# Tuning a nanobody against a Pseudomonas antitoxin

The target is an antitoxin Xre/MbcA/ParS-like toxin-binding domain-containing protein from Pseudomonas, and the binder is a 120-residue nanobody.

Target sequence: MAKNANHWEQEAQRTLRVVETMDYATSVFGNRGLAARWMHQPARGLNRRTPIELVLTDRDGCEAVLNYLGRIEYGVYC

Starting nanobody: QVQLQESGGGLVQAGGSLRLSCAASGSISNILEMDWDRQAPGKQRELVATIFRGGSTNYADSVKGRFTISRDNAKNTVYLQMNSLKPEDTAVYYCNALKPDGLDNFKDYWGQGTQVTVSS

Folding the sequences together gives this model.
Amino acid sequence: MAKNANHWEQEAQRTLRVVETMDYATSVFGNRGLAARWMHQPARGLNRRTPIELVLTDRDGCEAVLNYLGRIEYGVYC
Amino acid sequence: QVQLQESGGGLVQAGGSLRLSCAASGSISNILEMDWDRQAPGKQRELVATIFRGGSTNYADSVKGRFTISRDNAKNTVYLQMNSLKPEDTAVYYCNALKPDGLDNFKDYWGQGTQVTVSS
């Protein structure tokens, strides 16, 4: 069916987004346990959405999470 | 264990300025972010400003352009510079620190709060 034609591709893309963000979060927080916890809890800086919800939604949600992690690690002083 | 102590609150006329301080002590080396929250009488506590470990900042819309959060790492102190104060800024201001608790959790630490009163 056309609307289900890319089901496995969509699941693979979700998995790749999760792996990418988990790897970066693990680098930012220093261990996988903290990264996993952070990914699954609401964040006030993400409008009370959980990072994992945003990552699973689409590429834009994943980019928002990656940008947030970058702000934690690198900082923007303006 | 983290201890937070706020200071710098007081009474000020509308349009005036105050600078709040939050000194952190104890096990502070892995604090992820520090926040200023406020609570006016009869209202829920609201997030005012955040400074992250890396120095990035966020602000509530109601204070953007008037309040500035900053940090002095040598003193382990976070500041809130409050300019152009309005009567609606009247509240108890609380400092918060978020840090890892063990290998898989985070914990919030709160100060006792400092009163800011803005008269018209």

The site is largely helical. The nanobody's CDR3 loop covers target Phe29, Leu34, Arg37 and Trp38, while CDR2 lies against target Tyr68, Arg71 and Ile72. Binder Asp35 and Asp37 form salt bridges with Arg44 in a target loop. Numbering runs sequentially along each chain and follows no antibody scheme.

Every structure and outcome here is computed, with no binding measurement behind it. Each trial alters the best design so far, called the parent.

## Trial 1: F106N

Problem: Is F106N bad news for binding?

Solution: Yes, the prediction is worse. Binder Phe106 nestles among target Phe29, Leu34, Arg37 and Trp38, and asparagine is probably too small and polar for that greasy pocket. The variant cannot be placed reliably on the target.

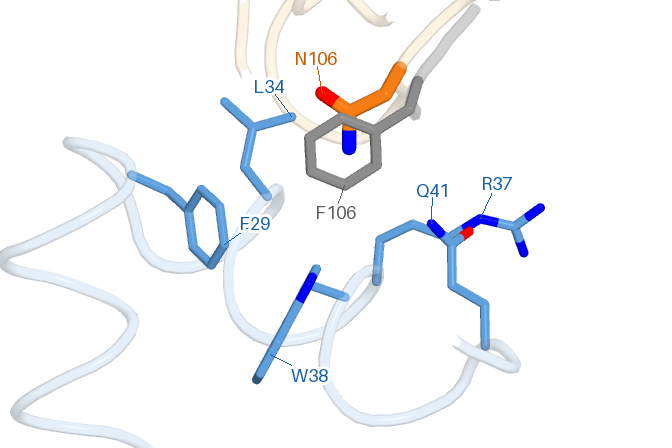
F106N laid onto the parent's pose, with the old side chain gray, the new one orange, and target Phe29, Leu34, Arg37, Trp38 and Gln41 blue. Only one of the repeated predictions is pictured each time, with dashes for its possible hydrogen bonds; a bond that most other predictions lack is treated as absent in the text.

## Trial 2: F52L

Problem: Does F52L weaken or strengthen the association?

Solution: Neither, as modelled, so the parent stays. Leucine keeps this CDR2 position's contacts with target Tyr68 and Ile72 and adds Arg71, suggesting that a hydrophobic side chain can serve here without a ring.

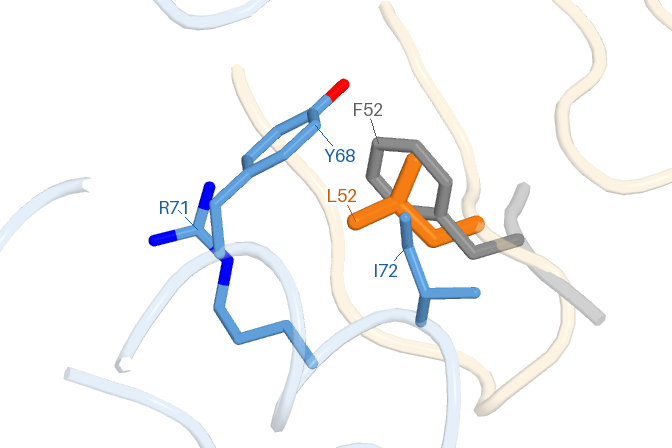
F52L beside target Tyr68, Arg71 and Ile72.

## Trial 3: P100W

Problem: Is P100W likely to hurt the interaction?

Solution: Yes, it is predicted to hurt. Binder Pro100 rests against target Leu34, whereas the variant finds no dependable fit. Tryptophan may be too bulky, or CDR3 may need proline's stiffness.

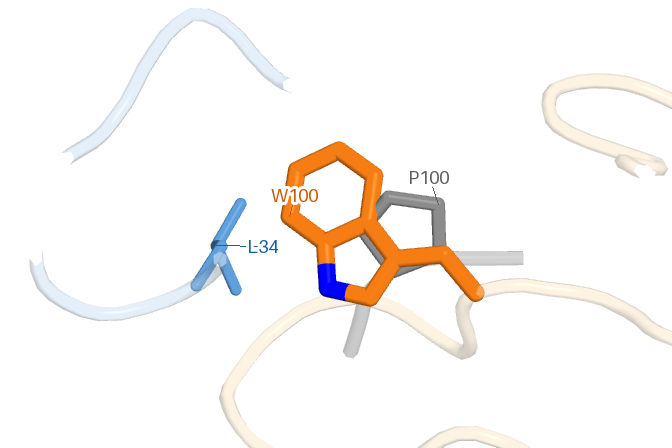
P100W beside target Leu34.

## Trial 4: G55W and N105Y

Problem: Does G55W with N105Y retain, exceed or fall short of the parent's binding?

Solution: It falls short in the prediction. In the parent, Gly55 of CDR2 grazes target Gly75, and Asn105 of CDR3 hydrogen-bonds to target Arg37. The new rings may crowd the interface, but their placement is uncertain and neither can be blamed alone.

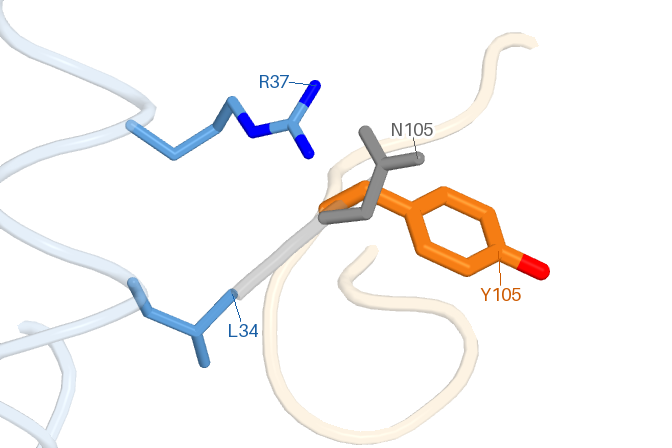
N105Y beside target Leu34 and Arg37.

## Trial 5: L98F

Problem: Plainly, does L98F help or harm?

Solution: It helps predicted binding, and the variant becomes the parent. Leu98 in CDR3 has no steady target contact, and phenylalanine only brushes target Gln41. Elsewhere, binder Glu33 gains a hydrogen bond to target Tyr68 and binder Arg53 meets target Ile72, while binder Leu47 leaves target Arg44. The benefit may be indirect, with the ring adjusting how the loops sit.

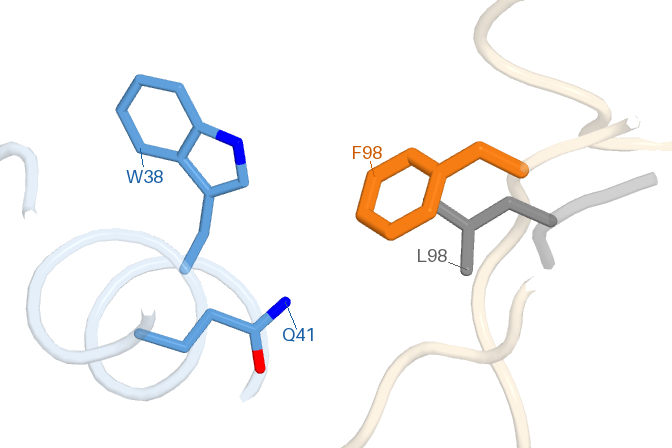
L98F beside target Trp38 and Gln41.

## Trial 6: F98I

Problem: Does F98I compromise binding?

Solution: Yes, computed binding weakens. Isoleucine loses the light touch on target Gln41, and at target Arg44, binder Trp110 drops away as Leu47 returns. Like leucine, it seems a poor substitute for the larger, flat ring.

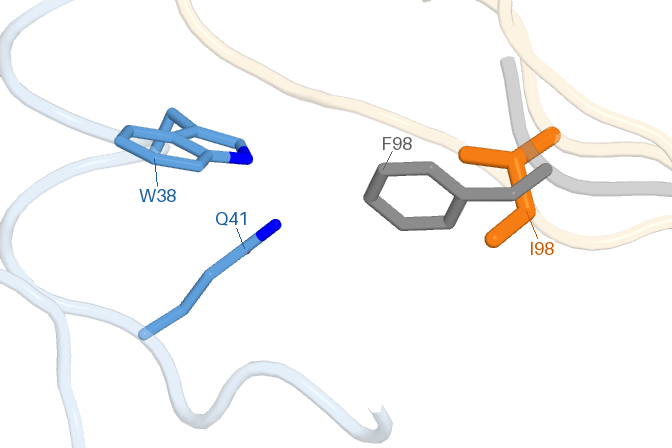
F98I beside target Trp38 and Gln41.

## Trial 7: L103V

Problem: Is L103V bad news for binding?

Solution: No, it is predicted to be neither good nor bad, and the parent stays. Both side chains at this CDR3 position merely skim target Asn31, Gly33 and Leu34, which may explain the indifference. Binder Leu47 regains target Arg44, while binder Arg53 loses target Ile72.

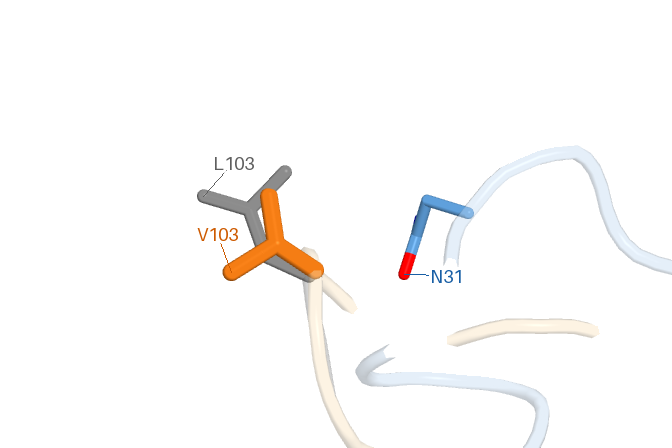
L103V beside target Asn31.

## Trial 8: F52W and S56Y

Problem: Do F52W and S56Y together weaken or strengthen the association?

Solution: They weaken it in the model. Binder Trp52 gains a hydrogen bond to target Tyr68 but gives up Ile72, and binder Tyr56 keeps target Arg71 but loses Gly75. The parent's salt bridge from Arg53 to target Glu73 also goes. The combined bulk may unseat CDR2.

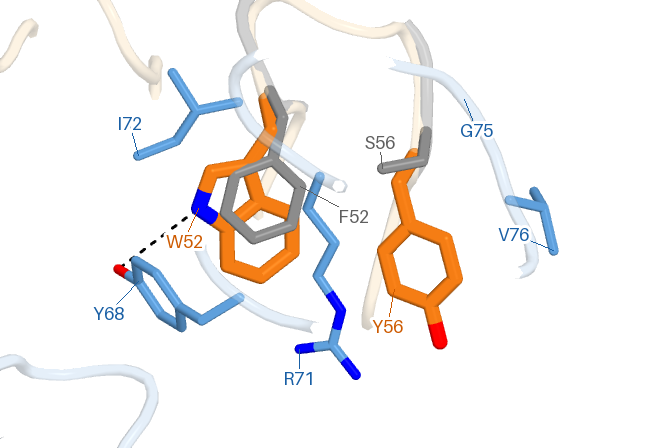
F52W and S56Y beside target Tyr68, Arg71, Ile72, Gly75 and Val76.

## Trial 9: N96I and D108A

Problem: Are N96I and D108A together likely to hurt the interaction?

Solution: Yes, they are expected to. Both CDR3 positions lie at the fringe of target Arg44, where Ile96 remains and Ala108 loses touch. Binder Trp110 also leaves that arginine, and binder Arg53 loses its bridge to target Glu73. Removing polar groups near a positive charge is a plausible cost.

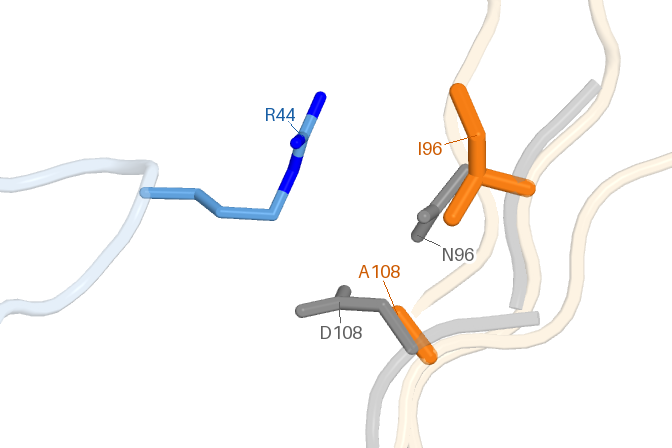
N96I and D108A beside target Arg44.

## Trial 10: D35R

Problem: Does D35R retain, exceed or fall short of the parent's binding?

Solution: Its predicted binding falls far short. Asp35 in CDR1 forms a salt bridge with target Arg44, so the swap probably turns attraction into repulsion. No trustworthy arrangement of the complex emerges.

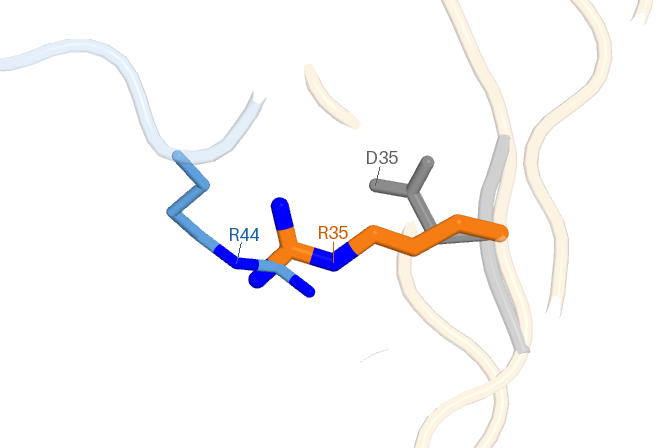
D35R laid onto the parent's pose beside target Arg44.

## Trial 11: F52M and F106L

Problem: Do F52M and F106L together help or harm?

Solution: They greatly harm modelled binding. In the parent, Phe52 lies against target Tyr68, Arg71 and Ile72, and Phe106 fills the pocket by target Trp38. Without the two rings, the binder has no clear placement. Both patches may loosen, though each swap's share is unknown.

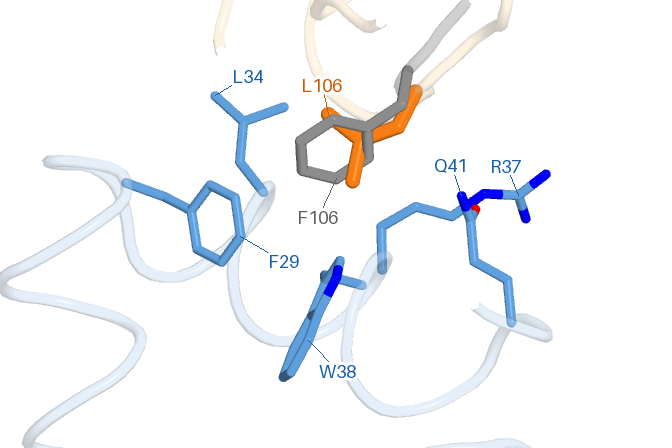
F106L among target Phe29, Leu34, Arg37, Trp38 and Gln41.

## Trial 12: E33V and F52E

Problem: Does E33V with F52E compromise binding?

Solution: Yes, severely, according to the prediction. Valine cannot make the hydrogen bond from Glu33 in CDR1 to target Tyr68, and binder Glu52 puts a charge where a ring covered target Ile72. Burying that charge could be costly, but the swaps come together and the new geometry is unresolved.

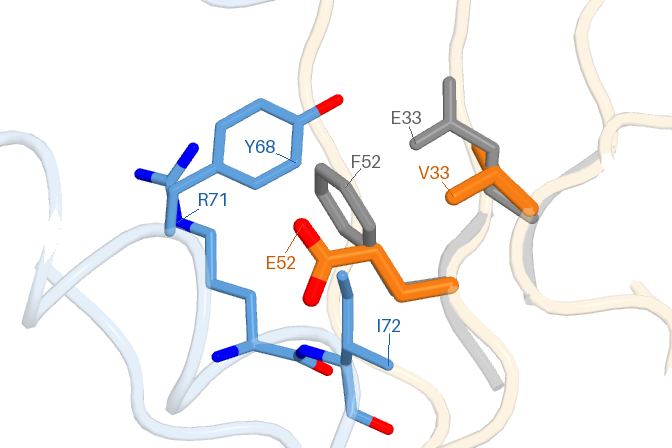
F52E and E33V laid onto the parent's pose beside target Tyr68, Arg71 and Ile72.

## Trial 13: F98A

Problem: Is F98A bad news for binding?

Solution: Yes, the prediction is much worse. Binder Phe98 only grazes target Gln41, yet alanine leaves the complex without a convincing fit. That faint contact cannot explain so large a loss, so the ring may be supporting the binder's own loops.

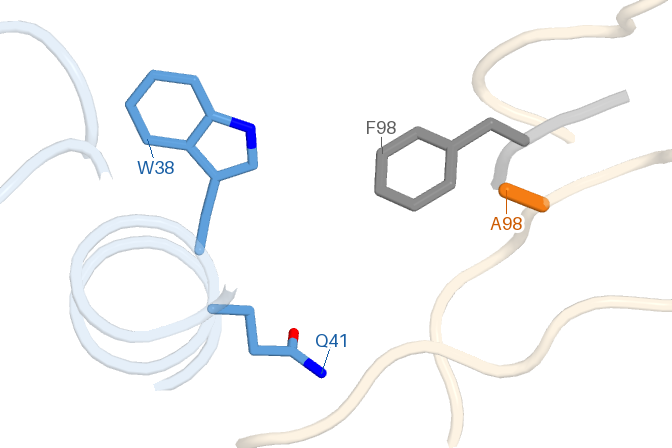
F98A beside target Trp38 and Gln41.

## Trial 14: R53W

Problem: Does R53W weaken or strengthen the association?

Solution: It weakens the computed association. Arg53 in CDR2 hydrogen-bonds to the backbone of target Val28, leans on Ile72 and pairs with Glu73. Tryptophan lacks the charge and flexible reach that probably allow this, and the variant's position is uncertain.

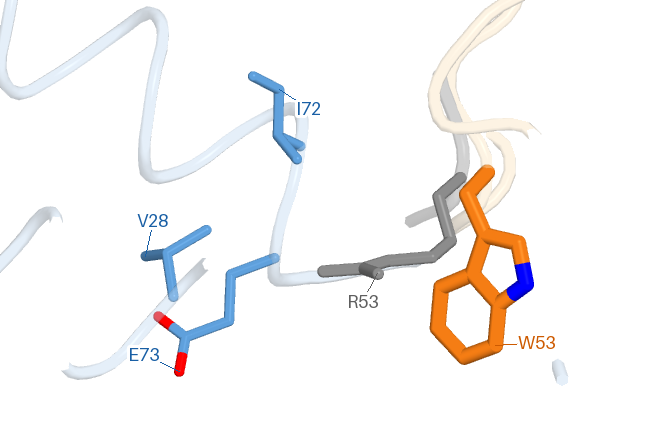
R53W beside target Val28, Ile72 and Glu73.

## Trial 15: N105M

Problem: Is N105M likely to hurt the interaction?

Solution: Yes, weaker binding is predicted. Methionine trades the hydrogen bond to target Arg37 for glancing contact with that residue and Leu34. Binder Phe106 picks up target Gln41, apparently too little to compensate.

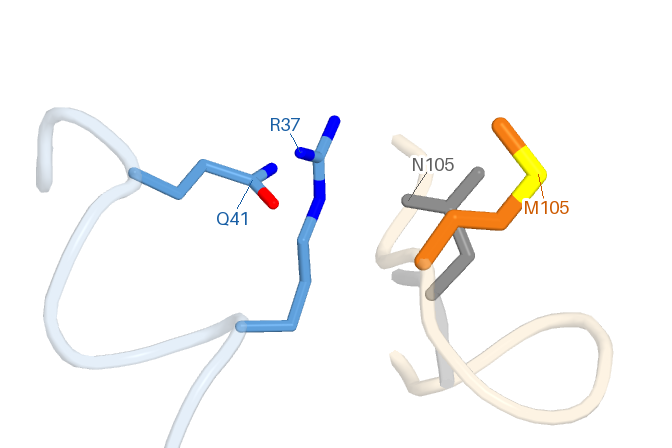
N105M beside target Arg37 and Gln41.

## Trial 16: F106M

Problem: Does F106M retain, exceed or fall short of the parent's binding?

Solution: It falls short, as modelled. Methionine still reaches target Phe29, Leu34 and Trp38, and adds a backbone hydrogen bond to Gln41, but loses Arg37. The pocket seems to prefer a broad, rigid ring to a flexible hydrophobic chain.

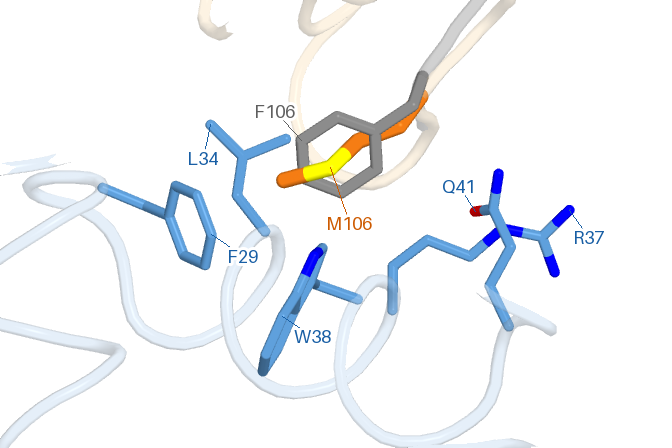
F106M among target Phe29, Leu34, Arg37, Trp38 and Gln41.

## Trial 17: E33I and L103E

Problem: Do E33I and L103E together help or harm?

Solution: They help predicted binding, and both pass into the parent. Binder Ile33 exchanges a hydrogen bond to target Tyr68 for hydrophobic contact with Tyr68 and Ile72. Binder Glu103 makes a backbone-to-backbone hydrogen bond with target Leu34, which does not involve its charge. Either swap or both may supply the gain, which comes although binder Arg53 loses its bridge to target Glu73.

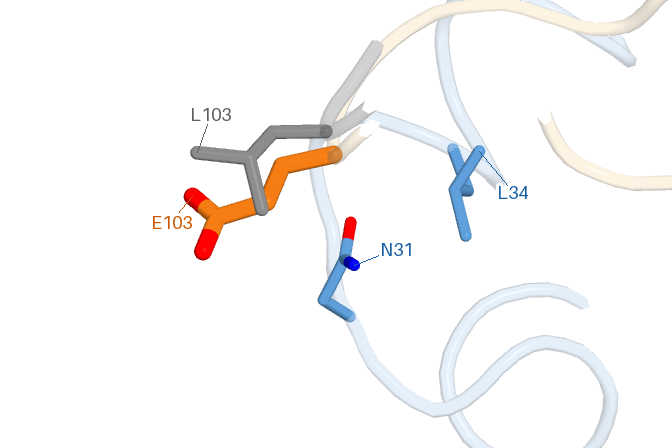
L103E beside target Asn31 and Leu34.

## Trial 18: G54S

Problem: Does G54S compromise binding?

Solution: No, it strengthens computed binding and is kept. Gly54 in CDR2 bonds backbone to backbone with target Arg71 and Gly75. Serine takes over those partners with its hydroxyl, bonds through its backbone to target Ile72, and settles against Glu73 and Tyr74. Binder Leu47 also returns to target Arg44. A small hydrogen-bond donor probably suits the exposed backbone where this target helix ends.

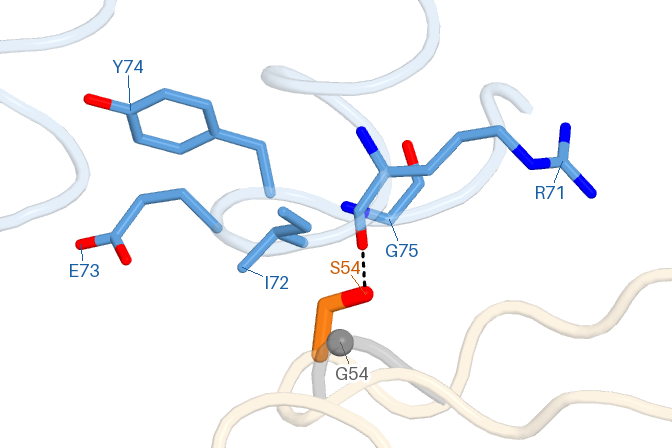
G54S beside target Arg71, Ile72, Glu73, Tyr74 and Gly75.

## The resulting design

The best design carries E33I, G54S, L98F and L103E. It is predicted to bind far better than the starting nanobody, with moderate confidence in the modelled interface.

Final sequence: QVQLQESGGGLVQAGGSLRLSCAASGSISNILIMDWDRQAPGKQRELVATIFRSGSTNYADSVKGRFTISRDNAKNTVYLQMNSLKPEDTAVYYCNAFKPDGEDNFKDYWGQGTQVTVSS

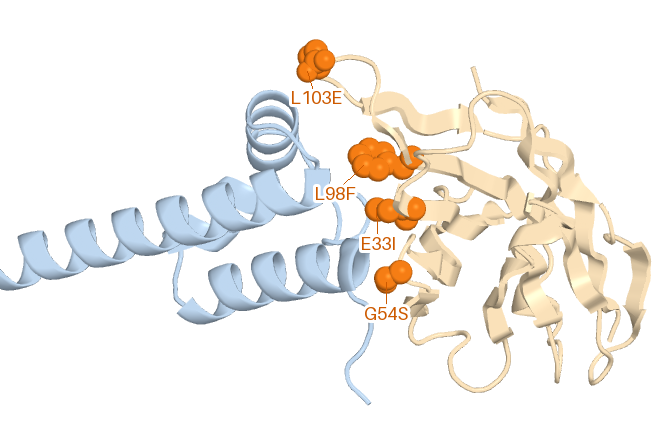
The final complex, with the target pale blue, the binder pale orange and the changed side chains as orange spheres.

## What this target wants

The predictions favor hydrophobic cover on two patches. Around target Phe29, Leu34 and Trp38, binder Phe106 outperforms asparagine and methionine, and Pro100 outperforms tryptophan. Binder Phe98, which meets target Trp38 in the final model, beats every smaller residue tried. At target Tyr68 and Ile72, phenylalanine or leucine serves at binder position 52, and the final design adds Ile33, tested only together with Glu103.

They also favor matched polar partners. Target Arg44 pairs with binder Asp35 and Asp37, with Asn96 adding a hydrogen bond. Binder Arg53 complements target Glu73, and binder Ser54 bonds to the end of the helix. Binder Asn105 is preferred to methionine, although its bond to target Arg37 is not among the final contacts.

The predictions argue against a positive charge facing target Arg44, smaller side chains at binder positions 98 and 106, and tryptophan at 53 or 100. On the less certain evidence of paired swaps, they also discourage a charge at binder position 52 and extra aromatic bulk in CDR2.